Design review: a nanobody against a BMERB domain-containing protein

The site on this vertebrate BMERB domain-containing protein is largely helical, with leucines and methionines lying among glutamines and charged residues. A binder has to cover the greasy side chains without leaving the polar ones stripped of water and unpaired.

Target sequence: AGLGKKDDPRLMQEWFKLVQEKNAMVRYESELMIFARELELEDRQSRLQQDLRERMAVDDAQKSEAELSEEKRILSEMLDVVEQRDSLVALLEEQRLREREEDRDIEAIMLSRGYTFNWT

Starting nanobody (VHH): QVQLVESGGGLVQSGDSLRLSCTASGRVSNYYMSGWYRQAPGKRRELVADILRVRSIRYADSVKGRFTISRDNTKDTVYLQMNSLKPEDTAVYYCNALNLRDLTHYWGKGTQVTVSS

Predicted structure:
Amino acid sequence: AGLGKKDDPRLMQEWFKLVQEKNAMVRYESELMIFARELELEDRQSRLQQDLRERMAVDDAQKSEAELSEEKRILSEMLDVVEQRDSLVALLEEQRLREREEDRDIEAIMLSRGYTFNWT
Amino acid sequence: QVQLVESGGGLVQSGDSLRLSCTASGRVSNYYMSGWYRQAPGKRRELVADILRVRSIRYADSVKGRFTISRDNTKDTVYLQMNSLKPEDTAVYYCNALNLRDLTHYWGKGTQVTVSS
Repeated sequence: AGLGKKDDPRLMQEWFKLVQEKNAMVRYESELMIFARELELEDRQSRLQQDLRERMAVDDAQKSEAELSEEKRILSEMLDVVEQRDSLVALLEEQRLREREEDRDIEAIMLSRGYTFNWT
Repeated sequence: QVQLVESGGGLVQSGDSLRLSCTASGRVSNYYMSGWYRQAPGKRRELVADILRVRSIRYADSVKGRFTISRDNTKDTVYLQMNSLKPEDTAVYYCNALNLRDLTHYWGKGTQVTVSS
């Protein structure tokens, strides 16, 4: 809002650098949180798959009704985990699109003032 | 109703390679987990490899580094590339598919793999 009022190239470069640093930190933290949740979900899925592997070693004709019911419960839990992992992928893509829009907005401000910049 | 048809089994020498294919009759969703199991005479059926979408791949310890599972969704086909085969890999290999949306699973009829020393 007040950036163009001073027309000091050094202040604009410092502002841009600070914005880039802030954005990088926020984005890094967000990616770490998504990554941590993904690791947790992958661990849950791995445990469920291991349980299913043992159960699949037994022919269905040899399984009690209770065992078949428990398998359905495990499969339902696996579906829930897969859906949550899909949601994290969608969240990450949405965040990347938002990040690109933010970068384009900053670029437009700098270009409108006659500056150039380096995305590092 | 999904039917699974395995192919590619046979008799080979120790050290040889084989590629197994499992083709589904009917479209399977991306929510299917596809896998290969094997059963040698007198032994339990055991997992060899499974894949849920191309990113979620698991292998039995005894085949890691030698076997590779892959999926071609355009052909509804799952492959098992078996390299450096050993006599202890001798078994009937079964394709398995899980549909997580309706909580059902399907088995193929199996294909024999025999590895001579």

Residues are numbered sequentially along each chain, not by an antibody scheme. All structures and binding effects here are computed predictions, with no laboratory measurement behind them. Each variant is built on the incumbent, the best design so far, and compared with it.

Variant 1. Taken alone, Y31F is predicted to bind the target less tightly than the incumbent. Tyr31, in the binder's CDR1, rests against the target's Leu79. Phenylalanine keeps the ring and drops only the hydroxyl, yet the variant cannot be placed reliably on the target. The original hydrophobic contact does not explain this sensitivity. Tyr31 stays.

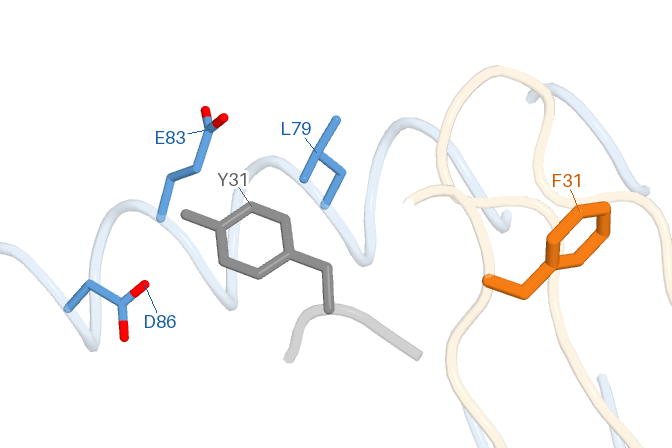
Y31F laid onto the earlier design's pose near target Leu79, Glu83 and Asp86, with the old side chain gray, the new one orange and target residues blue. Here and below, any dashes link polar atoms that lie close in one sampled model; a bond that most other predictions lack is treated as absent in the text.

Variant 2. Under Y31T/M33Y/S56E/L98V, predicted binding is worse. In the incumbent, Tyr31 meets target Leu79, Met33 lies against target Gln49 and Met78, Ser56 hydrogen-bonds to target Gln45, and Leu98 touches target Leu52. The variant has no dependable binding geometry, and with all three CDRs altered, no single mutation can be blamed. The set is discarded.

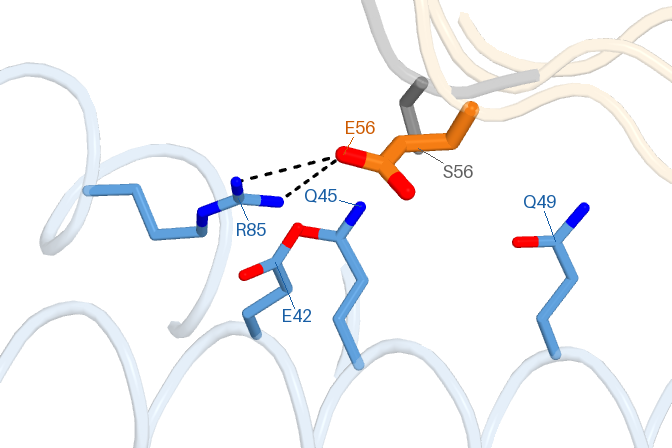
S56E beside target Glu42, Gln45, Gln49 and Arg85.

Variant 3. R55M leaves predicted binding about the same. The binder's Arg55, in CDR2, only grazes target Val89, and methionine finds no lasting partner. A side chain this peripheral probably contributes little, charged or neutral. The incumbent stands.

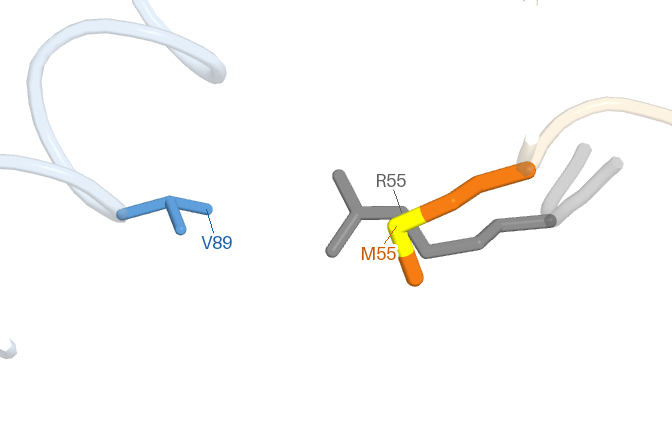
R55M near target Val89.

Variant 4. Flag on L52E: a predicted affinity gain. The binder's Leu52, in CDR2, merely brushes target Gln45 and Val82, whereas glutamate hydrogen-bonds to that Gln45. The binder's Tyr32 also comes to rest on target Val82. A carboxylate can accept a hydrogen bond from a glutamine amide, so it plausibly suits this polar patch better than an underused leucine. L52E is carried forward.

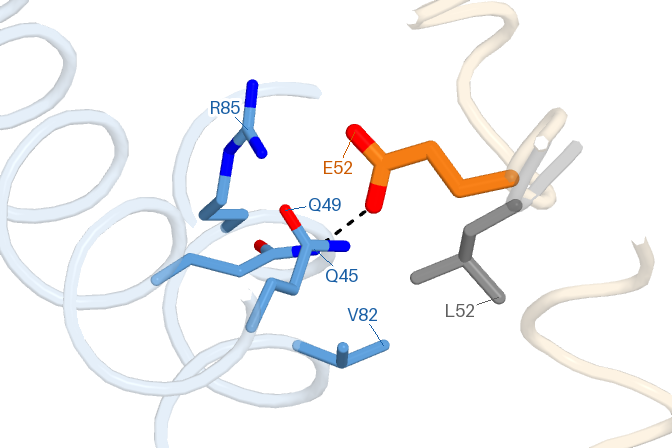
L52E among target Gln45, Gln49, Val82 and Arg85.

Variant 5. Predicted affinity for the L103W variant goes down sharply. Leu103, in the binder's CDR3, sits against target Leu75 and Ser76, and with tryptophan there, no credible bound arrangement emerges. The likely reading is that a large, rigid indole cannot fit so close to the helix. Leu103 is retained.

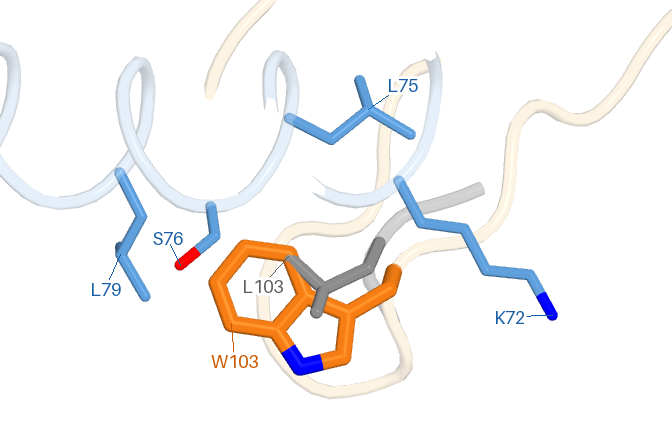
L103W beside target Lys72, Leu75, Ser76 and Leu79.

Variant 6. Binding after H105Y is predicted to be stronger. In the incumbent, CDR3's His105 simply leans on target Met56. Tyrosine keeps that contact, lies against target Glu71, and hydrogen-bonds to target Asp60, Lys63 and Glu71. Its ring can cover methionine while its hydroxyl, both donor and acceptor, reaches the charged cluster, which probably accounts for the gain.

Elsewhere, binder Tyr32 picks up target Gln49 and binder Leu103 picks up target Leu79. In the framework, Arg45 loses its hydrogen bond to the target's Met56 backbone, and Leu47 leaves target Arg53. H105Y joins the incumbent.

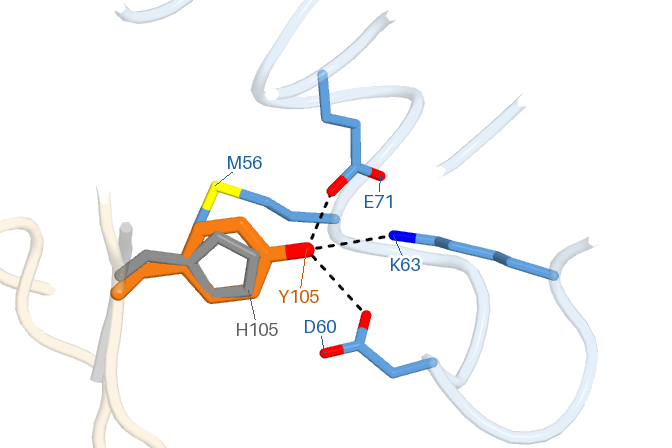
H105Y with target Met56, Asp60, Lys63 and Glu71.

Variant 7. Taken alone, R58W is expected to bind about as tightly as the incumbent. The binder's Arg58, in CDR2, hydrogen-bonds to target Gln50 and lies against target Arg53 despite their like charges. Tryptophan keeps the packing but sheds both the repulsion and the hydrogen bond, changes that may cancel. Binder Leu47 regains target Arg53, and the binder's own Arg53 forms a salt bridge with target Asp86, to no net predicted benefit. The incumbent is unchanged.

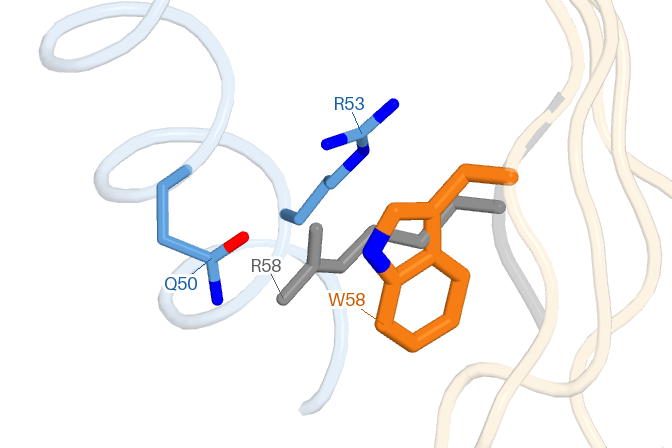
R58W next to target Gln50 and Arg53.

Variant 8. Under L98V, predicted binding is better. In CDR3, Leu98 touches target Leu52 and Leu75. Valine keeps the first and trades the second for target Met56, which binder Asn96 now also contacts. The shorter side chain may let the loop settle more closely on this hydrophobic patch. L98V is adopted, and its result alone suggests that the loss in variant 2 involved the other mutations.

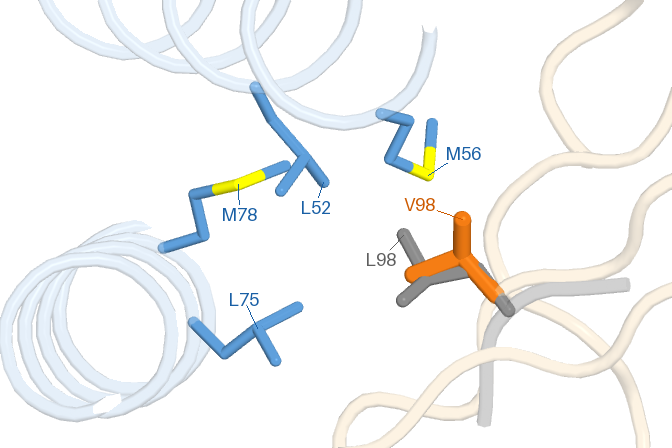
L98V among target Leu52, Met56, Leu75 and Met78.

Variant 9. S34T/R55G/R58W/T104K makes predicted binding stronger. Binder positions 34 and 55 have no persistent target contact before or after. Thr104 skims target Lys72 and Leu75, and its lysine replacement skims only Leu75. Trp58 again lies on target Arg53 without the like-charge pairing. Binder Met33 gains target Gln49 and Arg53, and binder Leu47 also gains that arginine, while the backbone of binder Leu103 loses a hydrogen bond to target Lys72.

Closer packing around target Arg53 may help, but R58W alone was neutral on an earlier incumbent, and no mutation can be singled out. All four are carried forward.

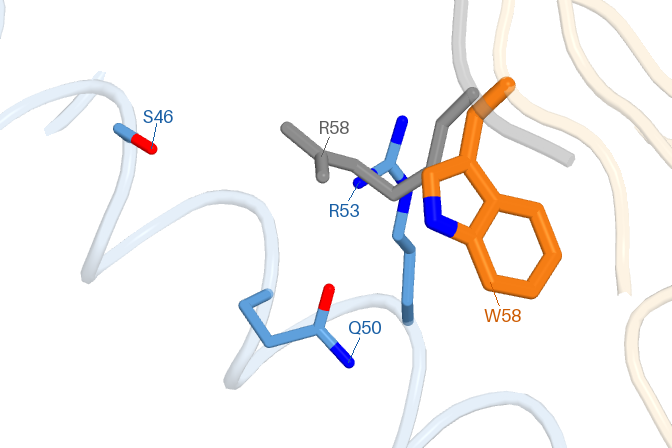
R58W with target Ser46, Gln50 and Arg53.

Variant 10. Flag on N96R: a large predicted affinity loss. The binder's Asn96, at the base of CDR3, rests on target Met56. Arginine preserves that contact and adds a hydrogen bond to the same residue's backbone. However, binder Tyr32 loses its packing on target Gln45, Met33 comes away from target Gln49, and Glu52 loses the hydrogen bond it now makes to that Gln49. The long side chain may be levering the binder off the glutamines. Asn96 stays.

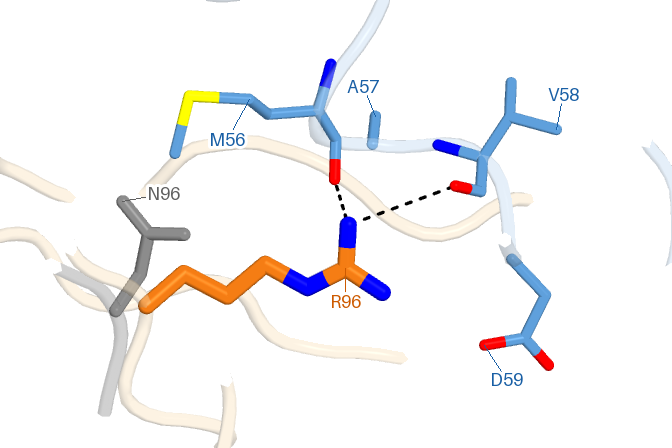
N96R beside target Met56, Ala57, Val58 and Asp59.

Variant 11. Predicted affinity for the W58M variant stays about the same. Methionine at binder position 58 lies against target Arg53, just as tryptophan does. An aromatic ring therefore seems unnecessary, and a flexible chain can provide similar cover. The incumbent keeps Trp58.

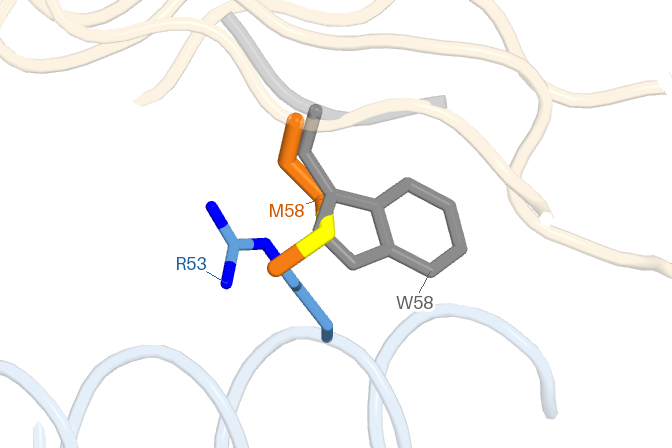
W58M against target Arg53.

Variant 12. Binding after D50Y is predicted to be weaker. Asp50, in the binder's CDR2, forms a salt bridge with target Arg53. Tyrosine can only pack against that arginine, and binder Trp58 loses its own contact with it. A partly enclosed positive charge probably needs a counter-charge more than another ring. Asp50 is kept.

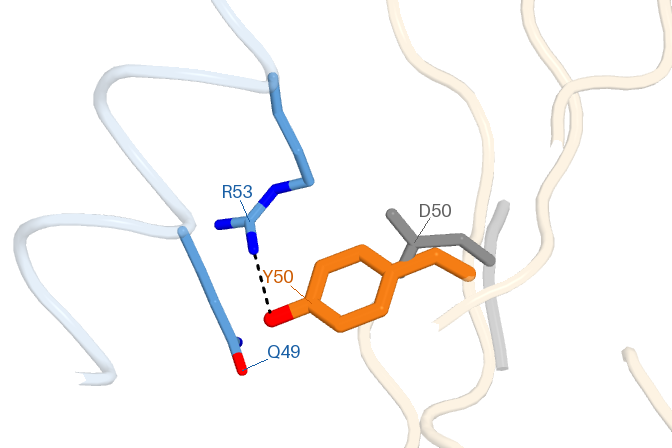
D50Y near target Gln49 and Arg53.

Variant 13. Taken alone, L100M is predicted to bind less tightly than the incumbent. At this CDR3 position, leucine and methionine both touch target Leu75, Met78 and Leu79, so the contacts do not explain the drop. Branched leucine may fit better, or lose less freedom on binding than flexible methionine. Leu100 remains.

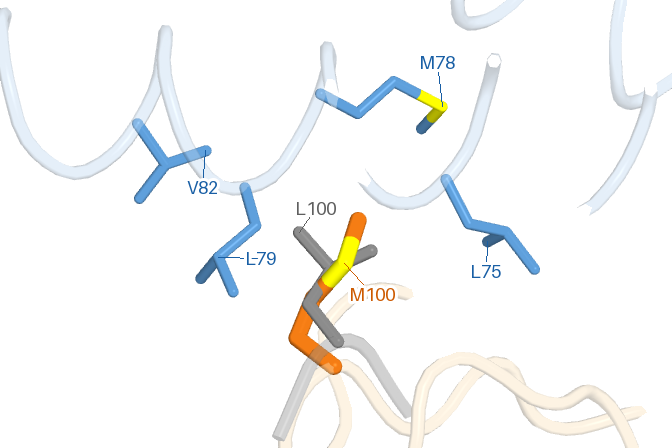
L100M among target Leu75, Met78, Leu79 and Val82.

Variant 14. Under L103T, predicted binding is essentially unaffected. The binder's Leu103 meets target Leu75, Ser76 and Leu79, and threonine keeps all but Leu79. Together with the tryptophan result, this suggests that the position tolerates a smaller, more polar residue far more readily than extra bulk. The incumbent stands.

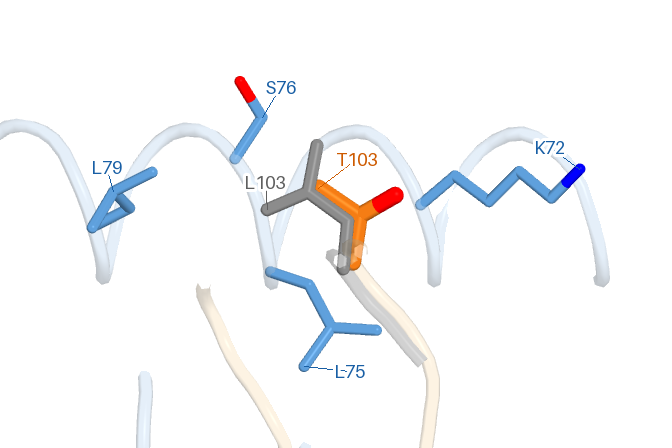
L103T beside target Lys72, Leu75, Ser76 and Leu79.

Variant 15. Y32Q makes little difference to predicted binding. Tyr32, in the binder's CDR1, hydrogen-bonds to target Gln45 and Gln49 and packs against both, as well as target Met78 and Val82. Glutamine retains only the hydrogen bond to Gln49. Packing is also lost between binder Glu52 and target Gln49, binder Trp58 and target Arg53, and binder Leu100 and target Leu75.

In return, Glu52 forms a salt bridge with target Arg53, and the backbone of binder Leu103 recovers its hydrogen bond to target Lys72. These polar gains may offset the losses. Tyr32 stays.

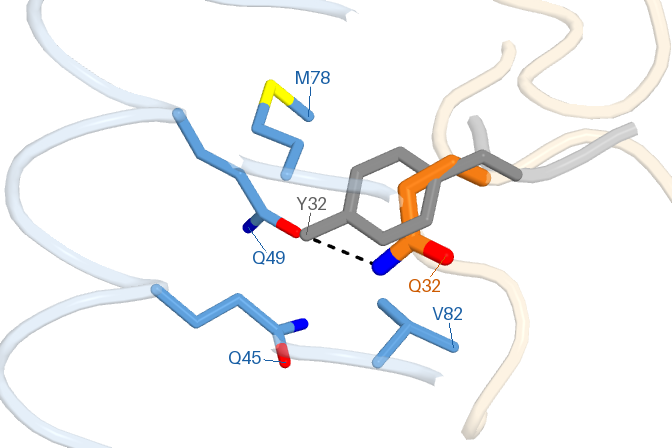
Y32Q with target Gln45, Gln49, Met78 and Val82.

Variant 16. Flag on Y32F/L100V/L103F/Y105S: a large predicted affinity loss. The set removes the hydroxyl of binder Tyr32 at the target's glutamines, shortens Leu100 and enlarges Leu103 over target Leu75 and Leu79, and deletes the Tyr105 ring on target Met56. The modelled complex is too uncertain to show new contacts. Earlier results make the bulk at 103 and the loss of Tyr105 plausible causes, but neither is isolated here. The set is dropped.

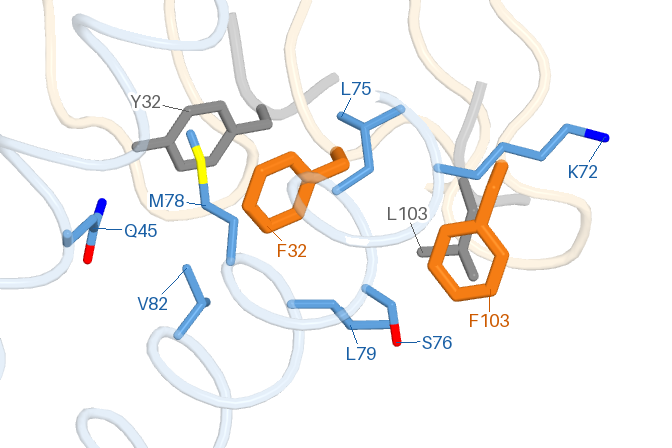
Y32F and L103F with target Gln45, Lys72, Leu75, Ser76, Met78, Leu79 and Val82.

The best design overall comes from variant 9 and carries S34T/L52E/R55G/R58W/L98V/T104K/H105Y. It is predicted to bind far better than the starting nanobody, and its interface is modelled with confidence.

Final sequence: QVQLVESGGGLVQSGDSLRLSCTASGRVSNYYMTGWYRQAPGKRRELVADIERVGSIWYADSVKGRFTISRDNTKDTVYLQMNSLKPEDTAVYYCNAVNLRDLKYYWGKGTQVTVSS

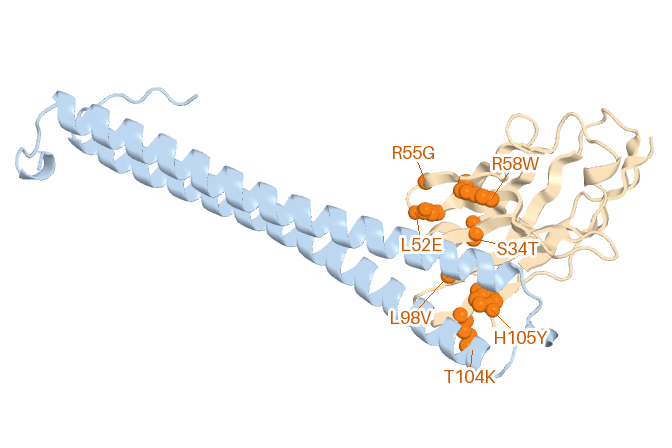
The final complex, with the target pale blue, the binder pale orange and side chains that differ from the start as orange spheres.

The predictions favor compact aliphatic side chains from CDR3 on the target's hydrophobic surface: valine at binder position 98 against target Leu52 and Met56, and leucine at 100 against target Leu75, Met78 and Leu79. Position 103 accepts leucine or threonine. Binder Asn96 and the framework residues Tyr37 and Trp107 complete the cover over target Met56.

Around that surface, the predictions favor matched polar groups. Tyrosine at binder position 105 links target Met56 to the charged Asp60, Lys63 and Glu71. Glutamate at binder position 52 and tyrosine at 32 serve the target's Gln45 and Gln49 patch, although glutamine does about as well at 32. Target Arg53 is best met by the negative charge of binder Asp50, with packing from binder Met33, Leu47 and either tryptophan or methionine at 58.

The predictions argue against large rings at binder position 103, arginine at 96, methionine at 100, and trading the Asp50 salt bridge for aromatic packing. They also counsel care with binder Tyr31, which resisted even a conservative change in the starting design, though it is not among the final contacts. An added hydrogen bond is no assurance of a predicted gain when contacts elsewhere on the interface give way.